Side-chain changes in a minibinder against elongation factor P

The binder covered a patch of elongation factor P formed by several β-strands and their adjoining loops, where aromatic and aliphatic side chains lay beside acidic and other polar ones. The target came from a bacterium of the candidate phyla, and the binder was a helical protein of 64 residues. All structures and binding effects described here were predicted by computation, and none is an experimental finding.

Target sequence: MATTADIRKGFAFEYEGKIYLVIDFQHVKPGKGGAFVRTKLRNLENGNIVDMTFDSGKSLNEIRLERIPFQFLYKDGEEYVFMNNETYEQISVGVDILQEKKFYLKENMDVTLLFAGERVIDIDLPIFVELEIVETEPGLRGNTVSGGSKPAVCDTGLKVTVPLFLNVGDKIRIDTRTGEYVERVQ

Starting binder sequence: DREELIQELKYAIKSFVIFLKRGIEQFKKNPEKLENEKILEGFLDAVEPEIRRIERLIKKIEEQ

In silico complex, binder last:
């Protein structure tokens, strides 16, 4: 049974049907009145930050957070199928959880799935991924005079702005945190 | 359209080869996993959809 005494940065708990992660906290013992804990929380379902105060000793429904290595296998309709790297068990994660992160998924890619209990609530992508350009205007040979750029579409469907010298078939490194082109690879 | 199917087939085959090489290497490093029925079942369950994808692409190309 967890209580406010168990609050630390990284502690997760369910409260009023939502899952919260403790970002910061402060135990307070006033001269009069009961002790309490001020918390700064992140709602893990929507990313919002809220402040809450709990009486010291209040029971908290602790939620176990686990980060588990998986690899991406394939897309099946609106579901993305991943396999646990240790047990080979498969799970499906919907596009409603992945959202825009689906555009960075290449088959066989290692990812980390964030579980709250038995539910997948998020995915941690590698910081960089290598994607292939499948659509863009033909590049100008050696010309970057104006510092120009052009739109491109990657094999995953990711839309990205790239330098003019890149062509269809080029492999590029993408920063998954920003969605931006980093460099040509090969 | 035929050229696009050929590129999809190349991708599917390359992806499957990577998956198989990685799986084989894991079993070589950890041969005790071959005795675990759940691990073997999971591996085989991941193999079958890839075979079906490749067969489907070949059929579509042959119909072009």

At the outset, helix 1 of the binder placed Tyr11, Ser15, Ile18 and Arg22 against the target's Glu107, Asn108 and Asp110, and Phe19 against its Leu73 and Met83. From helix 3, Ile39 and Phe43 met the target's Tyr88, Pro49 met its Tyr74, and Glu50 and Arg53 lay near its Glu107. Each step altered the best design so far, termed the reference, and was compared with it. All changes were to the binder.

1. In simulations of the complex, the Ile18His/Arg53Asn variant bound far less favorably than the reference. Ile18 had rested against the target's Asn108, and Arg53 had formed a salt bridge with its Glu107. The variant could not be placed reliably on the target, so its contacts were unknown. Histidine is more polar than isoleucine and asparagine carries no charge, so either change could have been responsible. The starting design remained the reference.

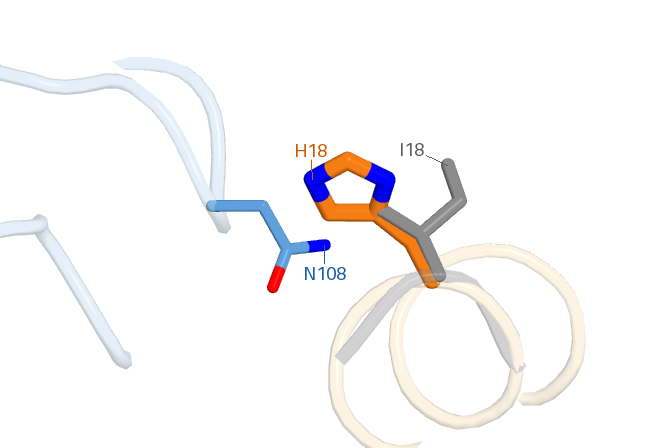
Ile18His near the target's Asn108, with the variant laid onto the earlier design's pose (old side chain gray, new one orange, target residues blue). These views use one predicted model apiece and draw its polar contacts as dashes; the text goes by what most predictions agree on, which may be fewer bonds.

2. As a result of Ala46Val/Pro49Ser, predicted affinity increased. In helix 3, Ala46 had only grazed the target's Leu73, Met83 and Gln90, whereas the larger valine packed against them. Ser49 gave up the proline's packing on the target's Tyr74, and the binder's Glu50 and Arg53 settled against that ring instead. Glu50 also ceased to lie near the like-charged Glu107, while Phe19 shifted from the target's Leu73 to its Tyr88. Better hydrophobic filling and a more regular helix without proline were both plausible causes, but could not be separated. Both changes were carried forward.

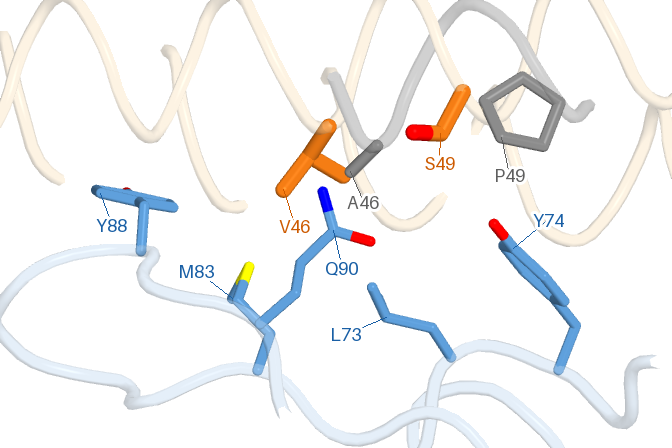
Ala46Val/Pro49Ser with the target's Leu73, Tyr74, Met83, Tyr88 and Gln90.

3. In the Arg53Lys variant, predicted recognition of the target was much poorer. Arg53 had both lain against the target's Tyr74 and paired with its Glu107, and with lysine no dependable binding arrangement emerged. Positive charge alone thus appeared insufficient. Arginine's longer reach and flat guanidinium group probably suited a site shared between a ring and a carboxylate, and it was retained.

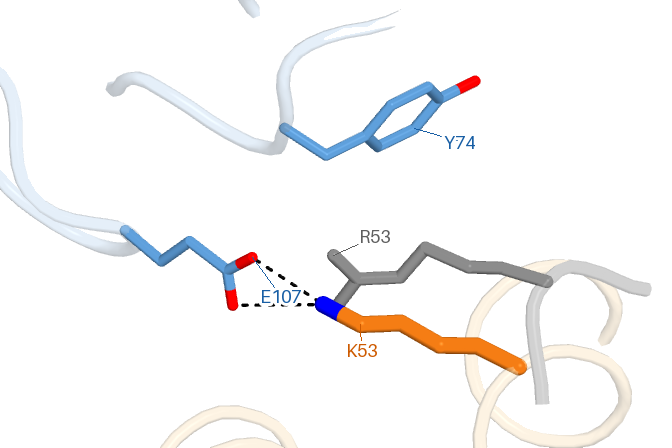
Arg53Lys with the target's Tyr74 and Glu107.

4. The Ile39Met variant was modelled to bind far less favorably than the reference. Methionine still packed on the target's Tyr88, as isoleucine had, but contacts shifted elsewhere. The binder's Val46 lost the target's Met83, Glu50 lost Tyr74, and Phe19 moved from Tyr88 back to Leu73. New contacts, including a hydrogen bond from Ser49 to Tyr74, evidently did not compensate. The longer, unbranched side chain may have disturbed the seating of helix 3, and the change was discarded.

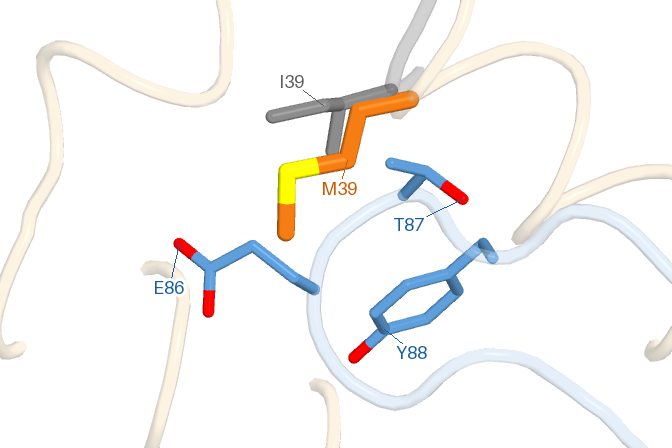
Ile39Met beside the target's Glu86, Thr87 and Tyr88.

5. With Phe43Tyr, computed affinity held roughly steady. Either ring packed from helix 3 against the target's Tyr88, and the added hydroxyl found no hydrogen-bonding partner on the target. The binder's Phe27 came into contact with Tyr88 as Phe19 left it for Leu73. The shared aromatic ring seemed to be what mattered, and the reference kept phenylalanine.

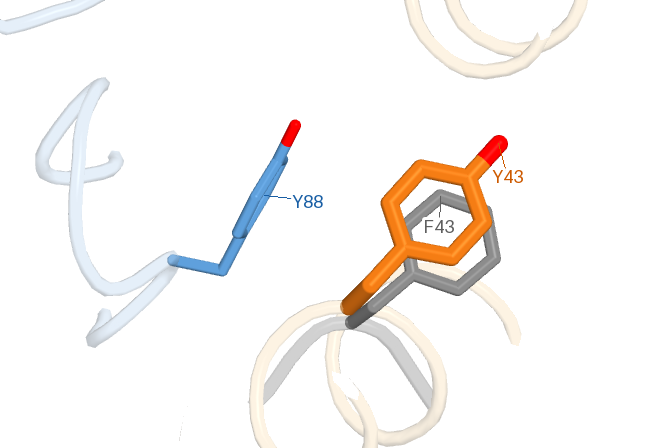
Phe43Tyr beside the target's Tyr88.

6. In the Gly42Asn variant, modelled recognition of the target was better. Lacking a side chain, Gly42 in helix 3 had scarcely reached the target's Thr87 and Tyr88. Asparagine formed a hydrogen bond to the backbone of Thr87 and packed against Tyr88 and Glu89. A short, neutral amide probably suited this junction of loop and strand because it could engage the main chain without adding negative charge to an acidic region. This variant became the reference.

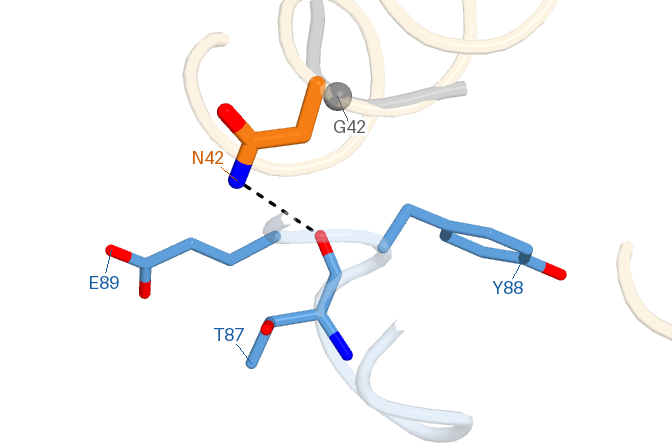
Gly42Asn with the target's Thr87, Tyr88 and Glu89.

7. In simulations, the Arg53Ser variant bound much less favorably than the reference. Serine was too short to replace the arginine's contacts with the target's Tyr74 and Glu107, and made no lasting contact of its own. The binder's Ser15 also lost its hold on Glu107 and Glu50 left Tyr74, although Tyr11 gained a hydrogen bond to Glu107. Together with step 3, this suggested that arginine helped organize the surrounding interface, and it stayed in place.

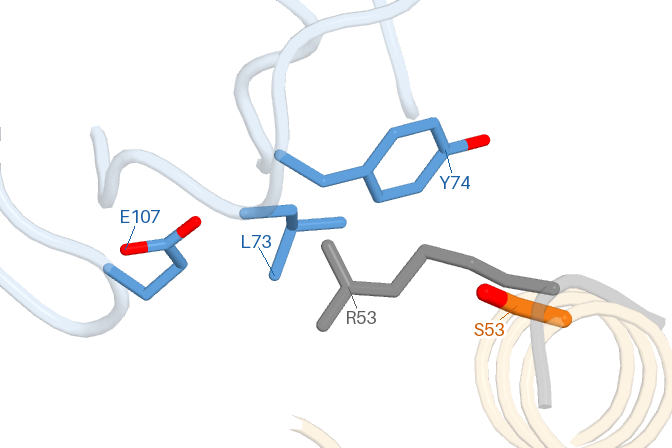
Arg53Ser with the target's Leu73, Tyr74 and Glu107.

8. As a result of Val46Leu, predicted affinity fell sharply. Leucine kept the valine's contacts with the target's Met83 and Gln90 and also reached Tyr88, but the binder's Glu50 and Arg53 both stopped packing on the target's Tyr74. The extra bulk may have wedged helix 3 away from that ring, so that a local gain was outweighed further along the helix. Valine was kept.

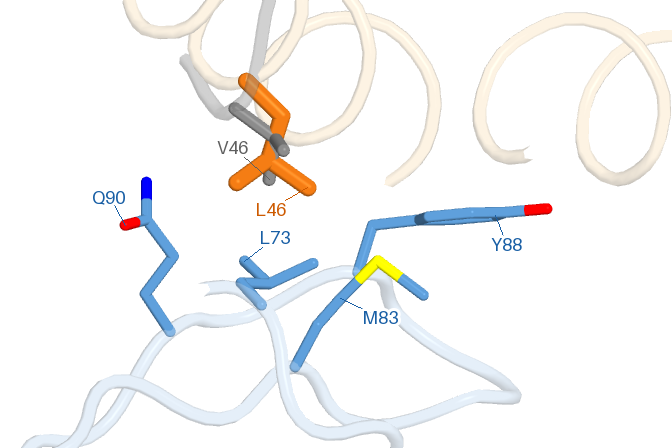
Val46Leu among the target's Leu73, Met83, Tyr88 and Gln90.

9. In the Phe19Met variant, predicted recognition of the target improved. Phe19 in helix 1 had packed on the target's Met83 and Tyr88, while methionine touched only Met83. The contacts therefore did not explain the gain, although a flexible hydrophobic chain may have fitted here with less strain than a rigid ring. Met19 was carried forward.

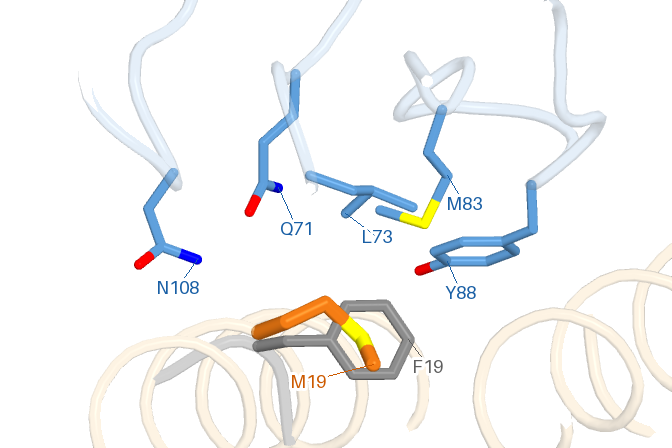
Phe19Met with the target's Gln71, Leu73, Met83, Tyr88 and Asn108.

10. The Lys10Ile/Ile39Val variant was computed to bind about as favorably as the reference. Neither lysine nor isoleucine at position 10, in helix 1, engaged the target steadily. Val39 preserved the packing on the target's Tyr88, and the binder's Tyr11 gained a hydrogen bond to the backbone of Glu107. Valine shares the β-branched shape of isoleucine, which may explain why it appeared to be tolerated where methionine was not. Neither change was adopted.

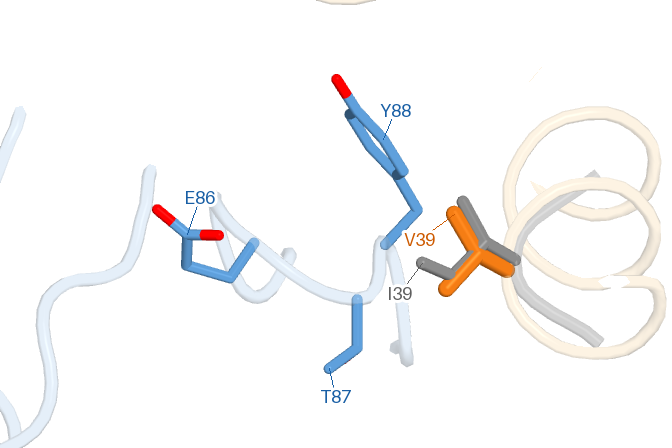
Ile39Val beside the target's Glu86, Thr87 and Tyr88.

11. After Leu57Ile, expected affinity was essentially unchanged. This position in helix 3 had no persistent contact with the target before or after, so an exchange of hydrophobic isomers presumably had little to act on. The reference stood.

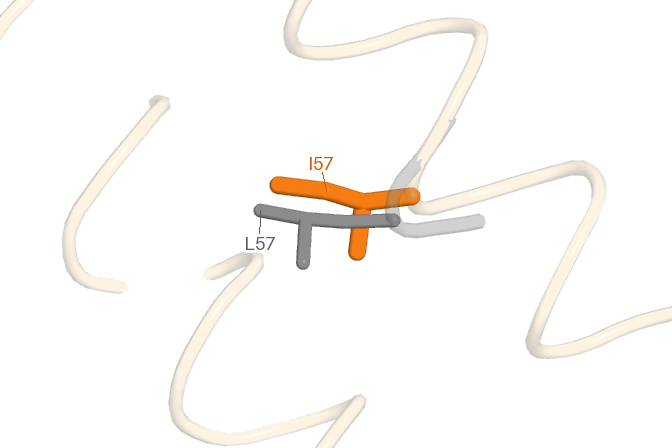
Leu57Ile, with no target residue close enough to be drawn.

12. In the Glu50Tyr variant, modelled recognition of the target was intact, at about the level of the reference. Glu50 had packed on the target's Tyr74, and tyrosine kept this contact while extending to Leu73. Neither the added packing nor the removal of negative charge brought a clear benefit, suggesting a permissive position. Glutamate was retained.

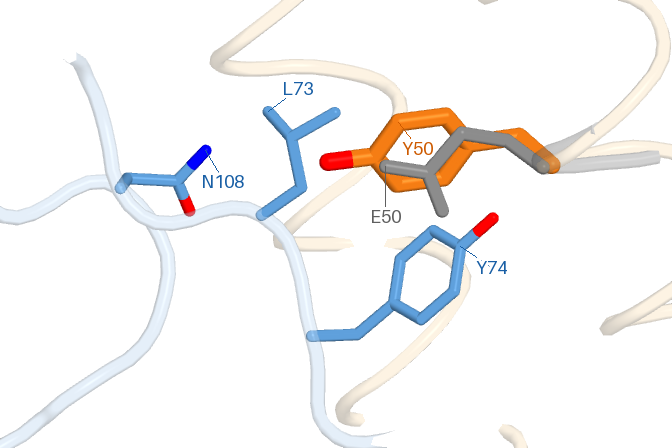
Glu50Tyr with the target's Leu73, Tyr74 and Asn108.

13. In simulations, the Ile39Val/Glu50Tyr variant bound about as favorably as the reference. Val39 again replaced isoleucine against the target's Tyr88, and Tyr50 again added Leu73 to the contact with Tyr74. Since Glu50Tyr alone had made little difference, the valine appeared to be neutral as well. The pair was not carried forward.

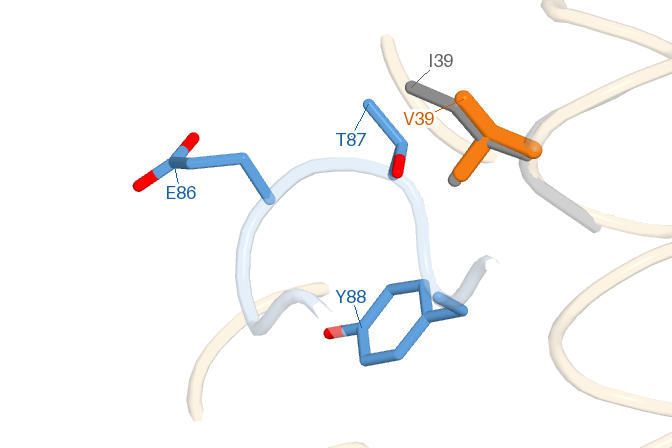
Ile39Val with the target's Glu86, Thr87 and Tyr88.

14. With Ser49Gly, predicted affinity stayed about the same. Serine had only brushed the target's Tyr74 and Gln90, and glycine remained in marginal contact with Tyr74. The serine side chain therefore seemed to contribute little, and the reference was left unaltered.

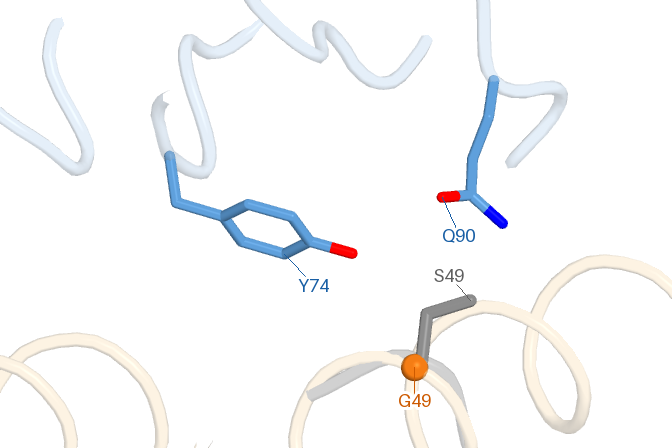
Ser49Gly near the target's Tyr74 and Gln90.

15. In the Glu37Pro variant, computed recognition of the target was preserved at a similar level. Neither residue made a sustained contact with the target, although the binder's Tyr11 acquired a hydrogen bond to the backbone of Glu107. Proline was perhaps accommodated because the position lay near the start of helix 3, where it disrupts little. The change was not adopted.

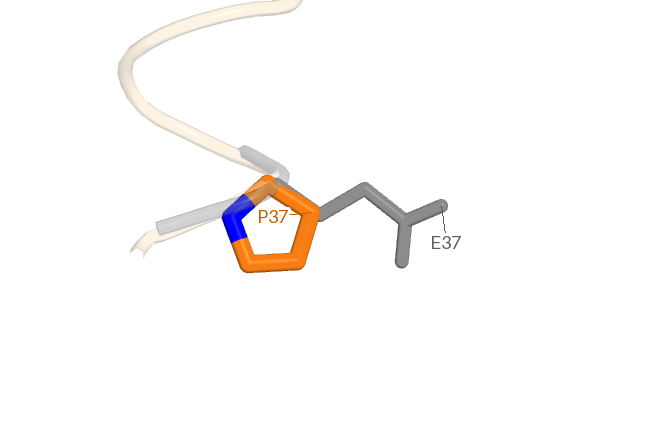
Glu37Pro, with no target residue near enough to be shown.

The best design overall was that of step 9, which carried Phe19Met/Gly42Asn/Ala46Val/Pro49Ser. It was predicted to bind far more favorably than the starting design, and its interface was modelled with confidence.

Final binder sequence: DREELIQELKYAIKSFVIMLKRGIEQFKKNPEKLENEKILENFLDVVESEIRRIERLIKKIEEQ

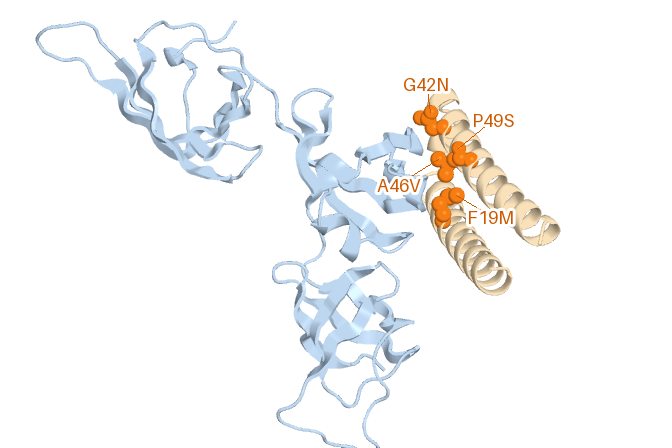
The whole final complex, with the target in pale blue, the binder in pale orange and the side chains that differ from the start as orange spheres.

The predictions favored a binder with closely sized hydrophobic side chains over the target's Met83 and Tyr88. These were methionine at position 19, valine at 46, a β-branched residue at 39 and an aromatic ring at 43. They also favored asparagine at 42, bonded to the backbone of the target's Thr87, and arginine at 53, spanning its Tyr74 and Glu107. The binder's Ser15, Ile18 and Arg22 covered the target's Glu107, Asn108 and Asp110, while Phe27 met Tyr88 and Lys33 paired with Glu86, although none of these was varied alone. Positions 10, 37, 49, 50 and 57 tolerated the alternatives tried in the later steps. The predictions argued against replacing Arg53, even with lysine, and against longer side chains such as methionine at 39 or leucine at 46, which kept their own contacts at the apparent expense of packing elsewhere.